# A minibinder on the surface of the thioesterase YigI

The binder covered a patch of the medium/long-chain acyl-CoA thioesterase YigI where helices and a strand presented aromatic and aliphatic side chains. Around this patch lay the target's N-terminal segment, a glycine-rich loop and an arginine near the C-terminus.

Target sequence: MNEQTPKSFLDNPTLYEGTYLQFLGFRLLNWKDGFVRLEMPVRDDHRNSVKYLHGGVIASLLDIAGAVCGSFGGSGEYVSVTVNLNCNFMAPHRGQTVIAEGELIRRTNTLFFAQAKLLDPDNRTLCATATGTYKPQQRGHAAATG

Starting minibinder, 94 residues: SFSFGGGLDDPENLKAYKELQKLADKLARNIEKMSEEEVRKMMEEIKRRAVALKKKIGEVPLRPILLYIHMLAQANENEIIMEILNEILELVKQ

A model of the two together, with the target as the first chain:
Amino acid sequence: MNEQTPKSFLDNPTLYEGTYLQFLGFRLLNWKDGFVRLEMPVRDDHRNSVKYLHGGVIASLLDIAGAVCGSFGGSGEYVSVTVNLNCNFMAPHRGQTVIAEGELIRRTNTLFFAQAKLLDPDNRTLCATATGTYKPQQRGHAAATG
Amino acid sequence: SFSFGGGLDDPENLKAYKELQKLADKLARNIEKMSEEEVRKMMEEIKRRAVALKKKIGEVPLRPILLYIHMLAQANENEIIMEILNEILELVKQ
Repeated sequence: MNEQTPKSFLDNPTLYEGTYLQFLGFRLLNWKDGFVRLEMPVRDDHRNSVKYLHGGVIASLLDIAGAVCGSFGGSGEYVSVTVNLNCNFMAPHRGQTVIAEGELIRRTNTLFFAQAKLLDPDNRTLCATATGTYKPQQRGHAAATG
Repeated sequence: SFSFGGGLDDPENLKAYKELQKLADKLARNIEKMSEEEVRKMMEEIKRRAVALKKKIGEVPLRPILLYIHMLAQANENEIIMEILNEILELVKQ
């Protein structure tokens, strides 16, 4: 009797139930200080009317990759608020799988800056890039408000 | 219901919260070098602390730490972390 290993938020515990992260259904393939790679199987409800990956989903994954790459380790910085996200949409994503990667550019005392890219591995295409500015939240501010 | 002001405004609860964050960070930094037994022991300690802290501050403030651990488990394909994380989620959801 085989049980599937949870590979996405769809297979995971209900902590994320009813959230946007659960709706997206991505998982992390690699996460270390200053770098994250995530993967999302594409579903029909991720697609726009012409069946390409929706630009809002692309922006969401770029945003998440930026936030997550800067959040590895360190006390008190597990939640961040996006201050700025600048996306360049360069080609459509038409495949069945999304890869997004985030890379830390720099931390300051109060902010961090990251870049991200979004790939269509089925078609070997770099679809979009972004730069983002993030403010890590200490427990007493963000987590308390929920 | 547990209010924000009564939960983490208490210095002892905040200290316990930060200690739990430090354990999660320690797991992240060391996971590639840890044996299965070491991972299990650390996750059981995280579980004990999370359950105890939930009683004082509620579930909602714990979610960022639990999300962090979940993402760590996925990134490392670590079934022990996922197993014990699921136990934690059952215990704190109540």

The binder's third helix ran across the target's Leu15, Tyr16, Leu28 and Trp31. Its first helix met the glycine-rich loop around target Gly73, and its fourth lay against the N-terminal region.

All structures and binding outcomes here were computed, and none was measured in an experiment. Each mutant was made from the best design so far, the incumbent, and compared with it.

## The hydrophobic patch and its rim

The M71F mutant was predicted to bind more strongly than the starting design and became the incumbent. In helix 3, Met71 had rested on the target's Leu28, Trp31 and Val68. Phe71 kept these partners and also reached Phe26 and Tyr78, suggesting that a broad, rigid ring filled this hydrophobic site better than a flexible chain.

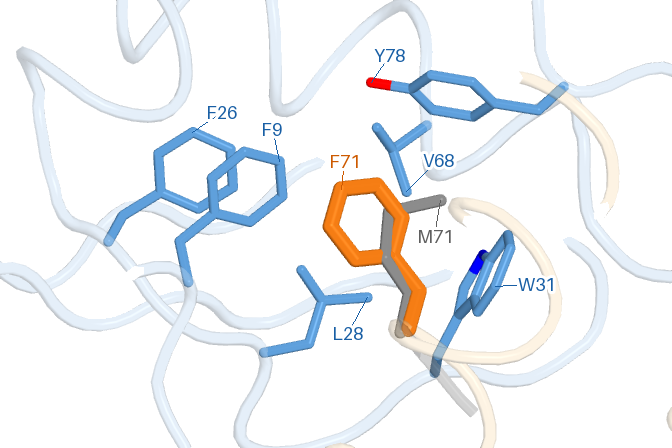
M71F, with the old side chain gray, the new one orange and target residues blue, including Phe26, Leu28, Trp31 and Tyr78. Dashes in these pictures mark polar contacts in a single prediction; the text counts only contacts that most of the models share.

Bearing K93E, the binder was predicted to bind far less strongly. Lys93, in helix 4, had only grazed target Thr14, yet the mutant could not be placed reliably on the target. The charge reversal may have mattered, but so light a contact did not explain the loss.

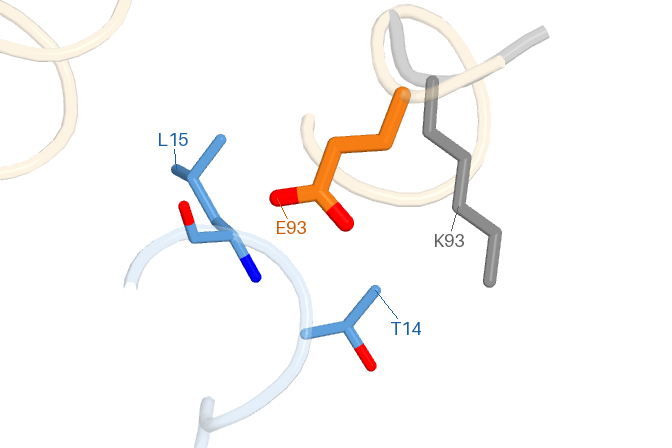
K93E, overlaid on the earlier pose, near target Thr14 and Leu15.

In silico, F71Y lowered affinity sharply. The snug packing of binder Phe71 gave way to an uncertain binding mode. Tyrosine adds only a hydroxyl, so the site probably lacked either the room or a hydrogen-bond partner for it.

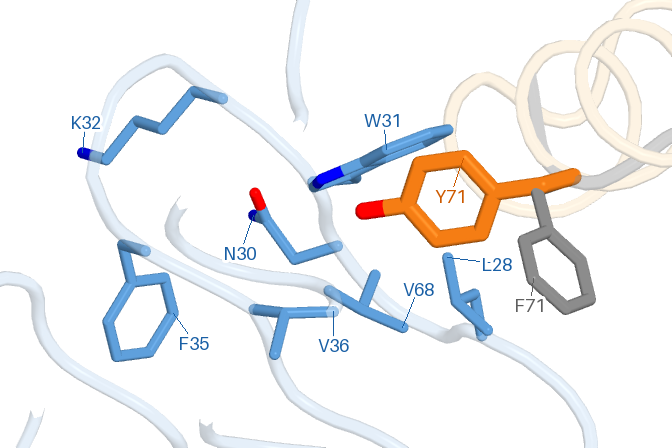
F71Y, overlaid on the earlier pose, among target Leu28, Trp31 and Val68.

Y17L was expected to lower affinity. In helix 1, Tyr17 had lain against target Arg139, whereas Leu17 merely brushed Gly140. An aromatic face pairs well with arginine's flat, charged end, which the shorter leucine presumably could not match.

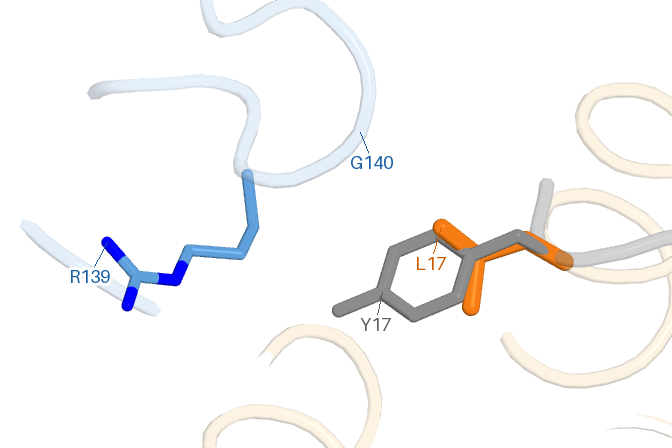
Y17L beside target Arg139 and Gly140.

The L72F mutant was computed to bind much more weakly than the incumbent. Leu72, in helix 3, had touched target Trp31, and with phenylalanine no dependable complex emerged. The space beside the tryptophan may not have accommodated a ring.

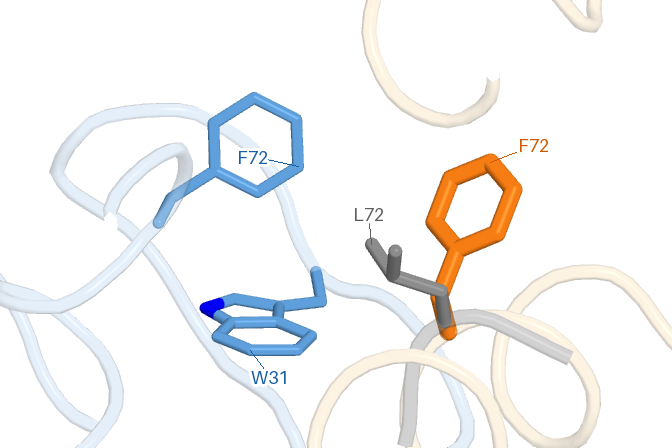
L72F beside target Trp31 and Phe72.

With Y17S+Q21T+P64E+H70S, the binder lost much of its predicted affinity. Binder Tyr17 and Pro64 had both contacted target Arg139, Gln21 had skimmed the glycine-rich loop, and His70 had leaned on target Phe9 and Tyr16. The mutant had no clear placement. Stripping away rings plausibly cost packing, though no single mutation could be blamed.

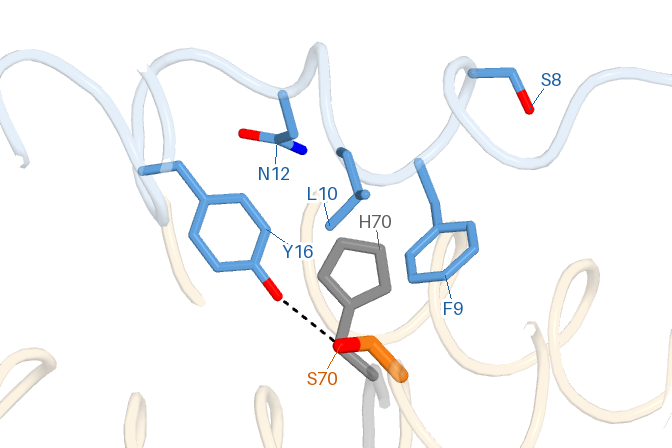
H70S near target Phe9, Leu10 and Tyr16.

In the calculations, A75F greatly reduced affinity. Ala75, in helix 3, had fitted against Asn30 and Trp31 of the target's strand, and the mutant's position was unresolved. A methyl group probably allowed a close approach that a phenyl ring obstructed.

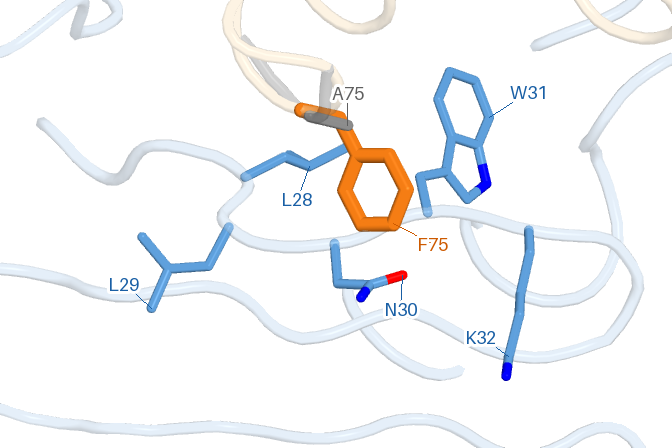
A75F, overlaid on the earlier pose, against target Leu29, Asn30 and Trp31.

L66Q+L72T+E79M+L89F was expected to weaken binding severely. Binder Leu66 and Leu89 had covered target Leu15, Leu72 had met target Trp31, and Glu79 had just reached target Lys7. No trustworthy arrangement replaced these contacts. Making those leucines polar or bulkier may have spoiled their fit, but the effects could not be separated.

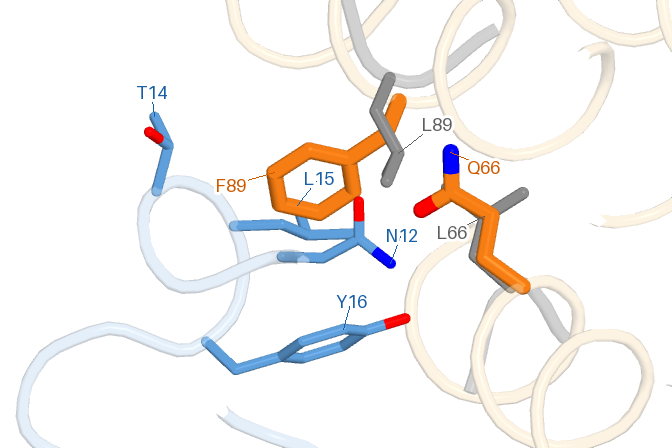
L89F and L66Q, overlaid on the earlier pose, around target Asn12 and Leu15.

The E59S+F71R+E77F+N86S mutant was predicted to bind far less strongly than the incumbent. In the binder, Glu59 had grazed target Leu15, while Glu77 and Asn86 had made no lasting contact. The mutant could not be positioned with confidence. F71R was the likeliest cause, because it put a charge where Phe71 had sat among hydrophobic side chains.

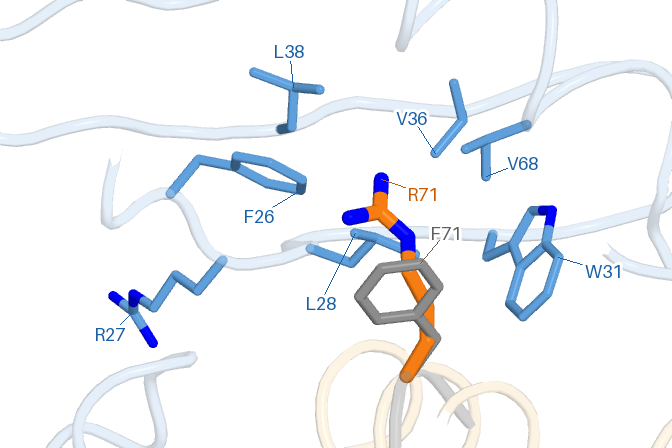
F71R, overlaid on the earlier pose, among target Phe26, Leu28 and Trp31.

Carrying D9A+R29T+F71Y+E77Q, the binder was modelled as binding much more weakly. Its Asp9 and Glu77 had lacked steady partners, but its Arg29 had hydrogen-bonded to the backbone of target Gly73. The new binding mode was uncertain. F71Y had been very damaging alone, so this result said little about its companions.

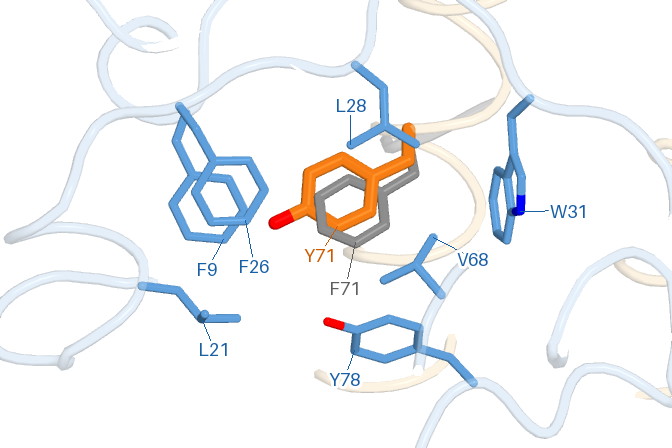
F71Y, overlaid on the earlier pose, with target Phe26, Trp31 and Tyr78.

## The target's N-terminal segment

In silico, M82F raised affinity, and it joined M71F in the incumbent. In helix 4, Met82 had lain on target Lys7. Phe82 instead met Pro6 and Ser8, and binder Asn86 gained a hydrogen bond to target Asn12. Aromatic rings sit well against proline, which may have helped seat this loop along the helix.

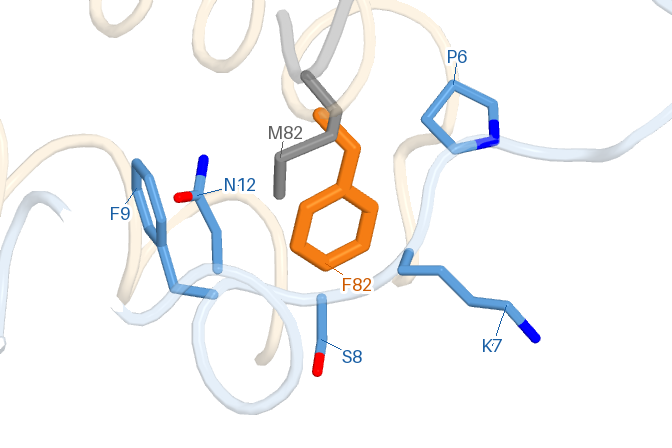
M82F beside target Pro6, Lys7, Ser8 and Asn12.

## Helix 3 and the flanking helices

L14E+L67M+F71L+A75G was expected to lower affinity steeply. Binder Leu71 held target Leu28 and Trp31 but, unlike Phe71, missed Phe26, Val68 and Tyr78. Binder Met67 traded target Leu21 and Tyr78 for Leu15, Gly75 only skimmed the strand, and Glu14 lost a faint contact near target Arg139. The hydrogen bond from binder Asn86 also went. Thinner packing along helix 3 seemed the main cost.

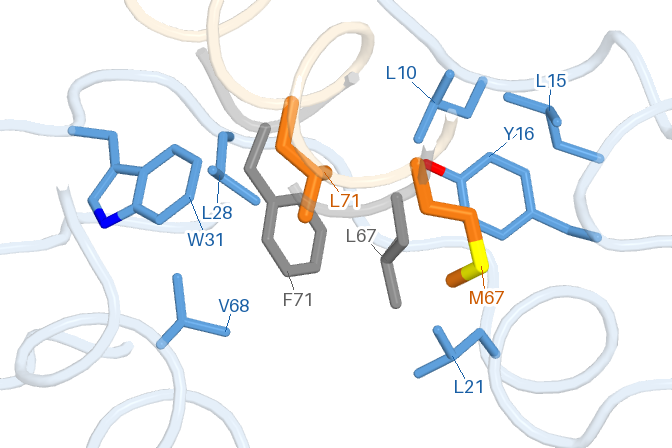
F71L and L67M with target Leu15, Tyr16, Leu28 and Trp31.

The K18P+A28D+L85M+K93R mutant was computed to bind far more weakly than the incumbent. Binder Ala28 had rested on target Phe72, while Lys18, Leu85 and Lys93 had made little or no contact. No reliable complex emerged. Either a charge against the phenyl ring or a proline disrupting helix 1 could have been responsible.

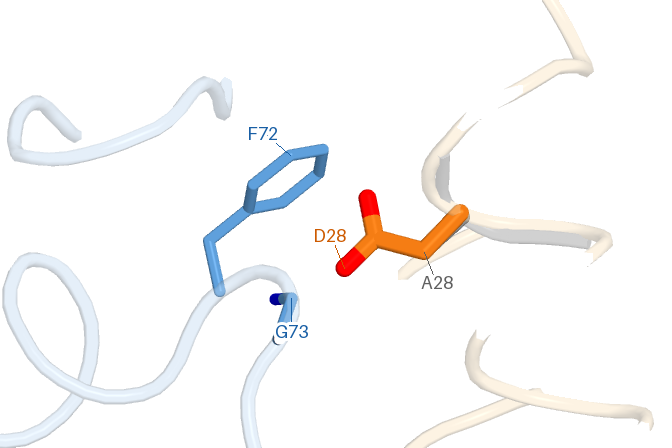
A28D, overlaid on the earlier pose, beside target Phe72 and Gly73.

## The bordering loops and Trp31

With V60Y+I65T+L66M+Y68H, the binder's predicted affinity fell greatly. Its Tyr60 and Thr65 made only glancing contacts, and Met66 settled on target Leu15. Binder His68 still touched target Trp31 but lacked the hydrogen bond from Tyr68 to the target's Gly73 backbone. Histidine's shorter reach was a plausible cause, although it was not tested alone.

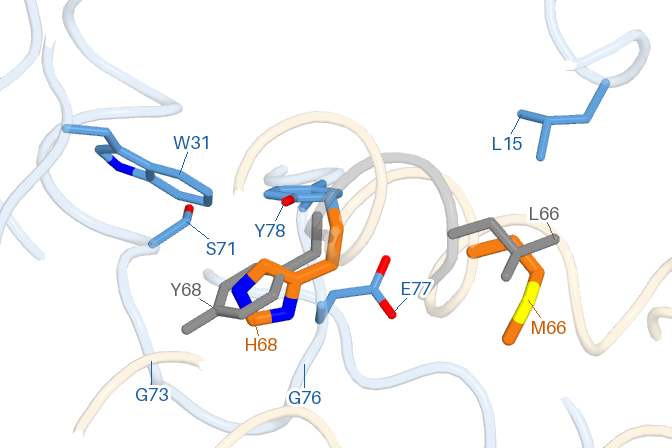
Y68H and L66M with target Leu15, Trp31, Gly73 and Gly76.

In the calculations, A24V+K41E+V60M+H70F raised affinity, and all four mutations entered the incumbent. Binder Val24 stayed on target Gly76, while Glu41 and Met60 had no steady contacts. Binder Phe70 kept target Phe9 but left Tyr16. Elsewhere, binder Gln21 gained packing on target Ser75, while Phe71 and Leu72 eased off target Val68 and Trp31, respectively. More hydrophobic side chains at 24 and 70 may have helped, but the contacts gave no clear explanation.

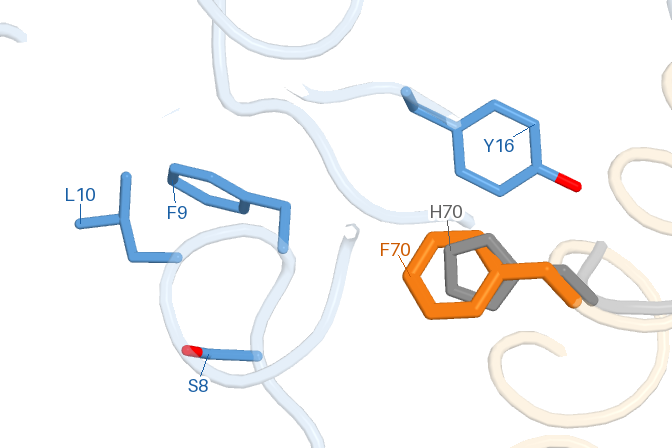
H70F beside target Phe9 and Tyr16.

Y17K+Q21E+R63Y+E79I was expected to reduce affinity substantially. Binder Tyr17 and Gln21 had both hydrogen-bonded to target Glu77, and neither replacement did. Binder Tyr63 lost the contact of Arg63 with target Leu15, and position 79 remained peripheral. The whole binder shifted, and its Glu21 formed a salt bridge with target Arg139 and a backbone hydrogen bond to Tyr78. These attractive new contacts apparently did not repay those lost.

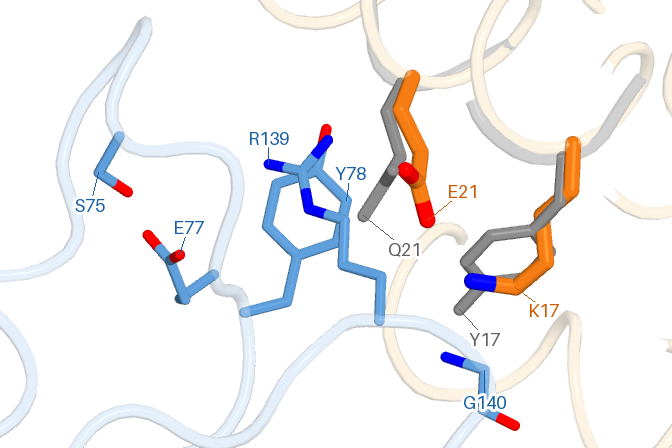
Q21E and Y17K with target Glu77, Tyr78 and Arg139.

The L72H mutant was predicted to bind much less strongly than the incumbent. Binder His72 pressed on target Trp31 and Phe72, which Leu72 by then only brushed. However, helix 1 lost its hydrogen bond from Tyr17 to target Glu77, along with the packing of Val24 and Ala28. As with L72F, a ring here may have acted as a wedge.

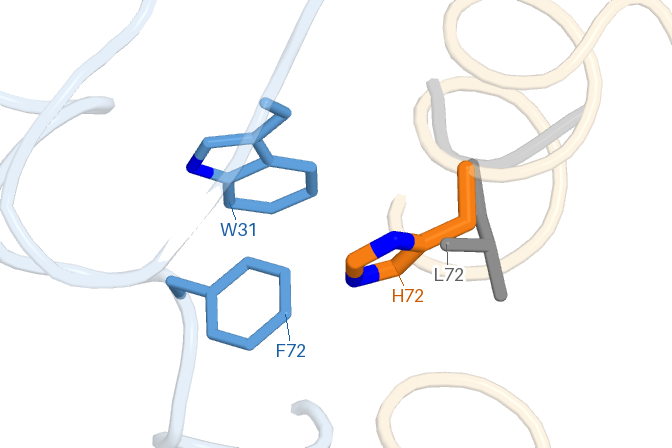
L72H against target Trp31 and Phe72.

## What YigI wants from a binder

The best design was M71F+M82F+A24V+K41E+V60M+H70F. It was predicted to bind far more strongly than the start, with a confidently modelled interface.

Final sequence: SFSFGGGLDDPENLKAYKELQKLVDKLARNIEKMSEEEVREMMEEIKRRAVALKKKIGEMPLRPILLYIFFLAQANENEIIFEILNEILELVKQ

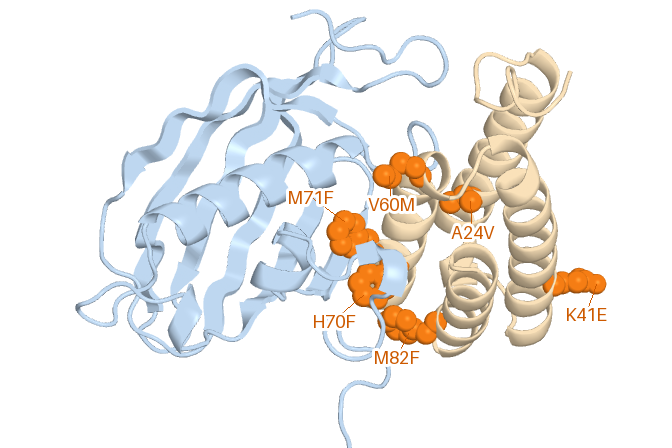
The final complex, with the target pale blue, the binder pale orange and the mutated side chains as orange spheres.

The predictions favored a hydrophobic helix 3 centered on Phe71, which lay among target Phe26, Leu28, Trp31 and Tyr78. Around it, the best design had Leu67 on target Tyr16 and Leu21, Phe70 on target Phe9, and Tyr68 linking target Trp31 to the Gly73 backbone. At the edges, the predictions favored Phe82 against the N-terminal segment and Tyr17 against target Arg139, with binder Gln21 and Asp25 hydrogen-bonding to the glycine-rich loop. Of these, only positions 17, 71 and 82 were tested individually.

The predictions disfavored tyrosine at binder position 71, rings in place of Leu72, a bulky replacement for Ala75 and glutamate in place of Lys93. Combined mutants also argued, less directly, against arginine or leucine at 71 and a charge at 28. Larger side chains seemed to pay only where the surface had room for them.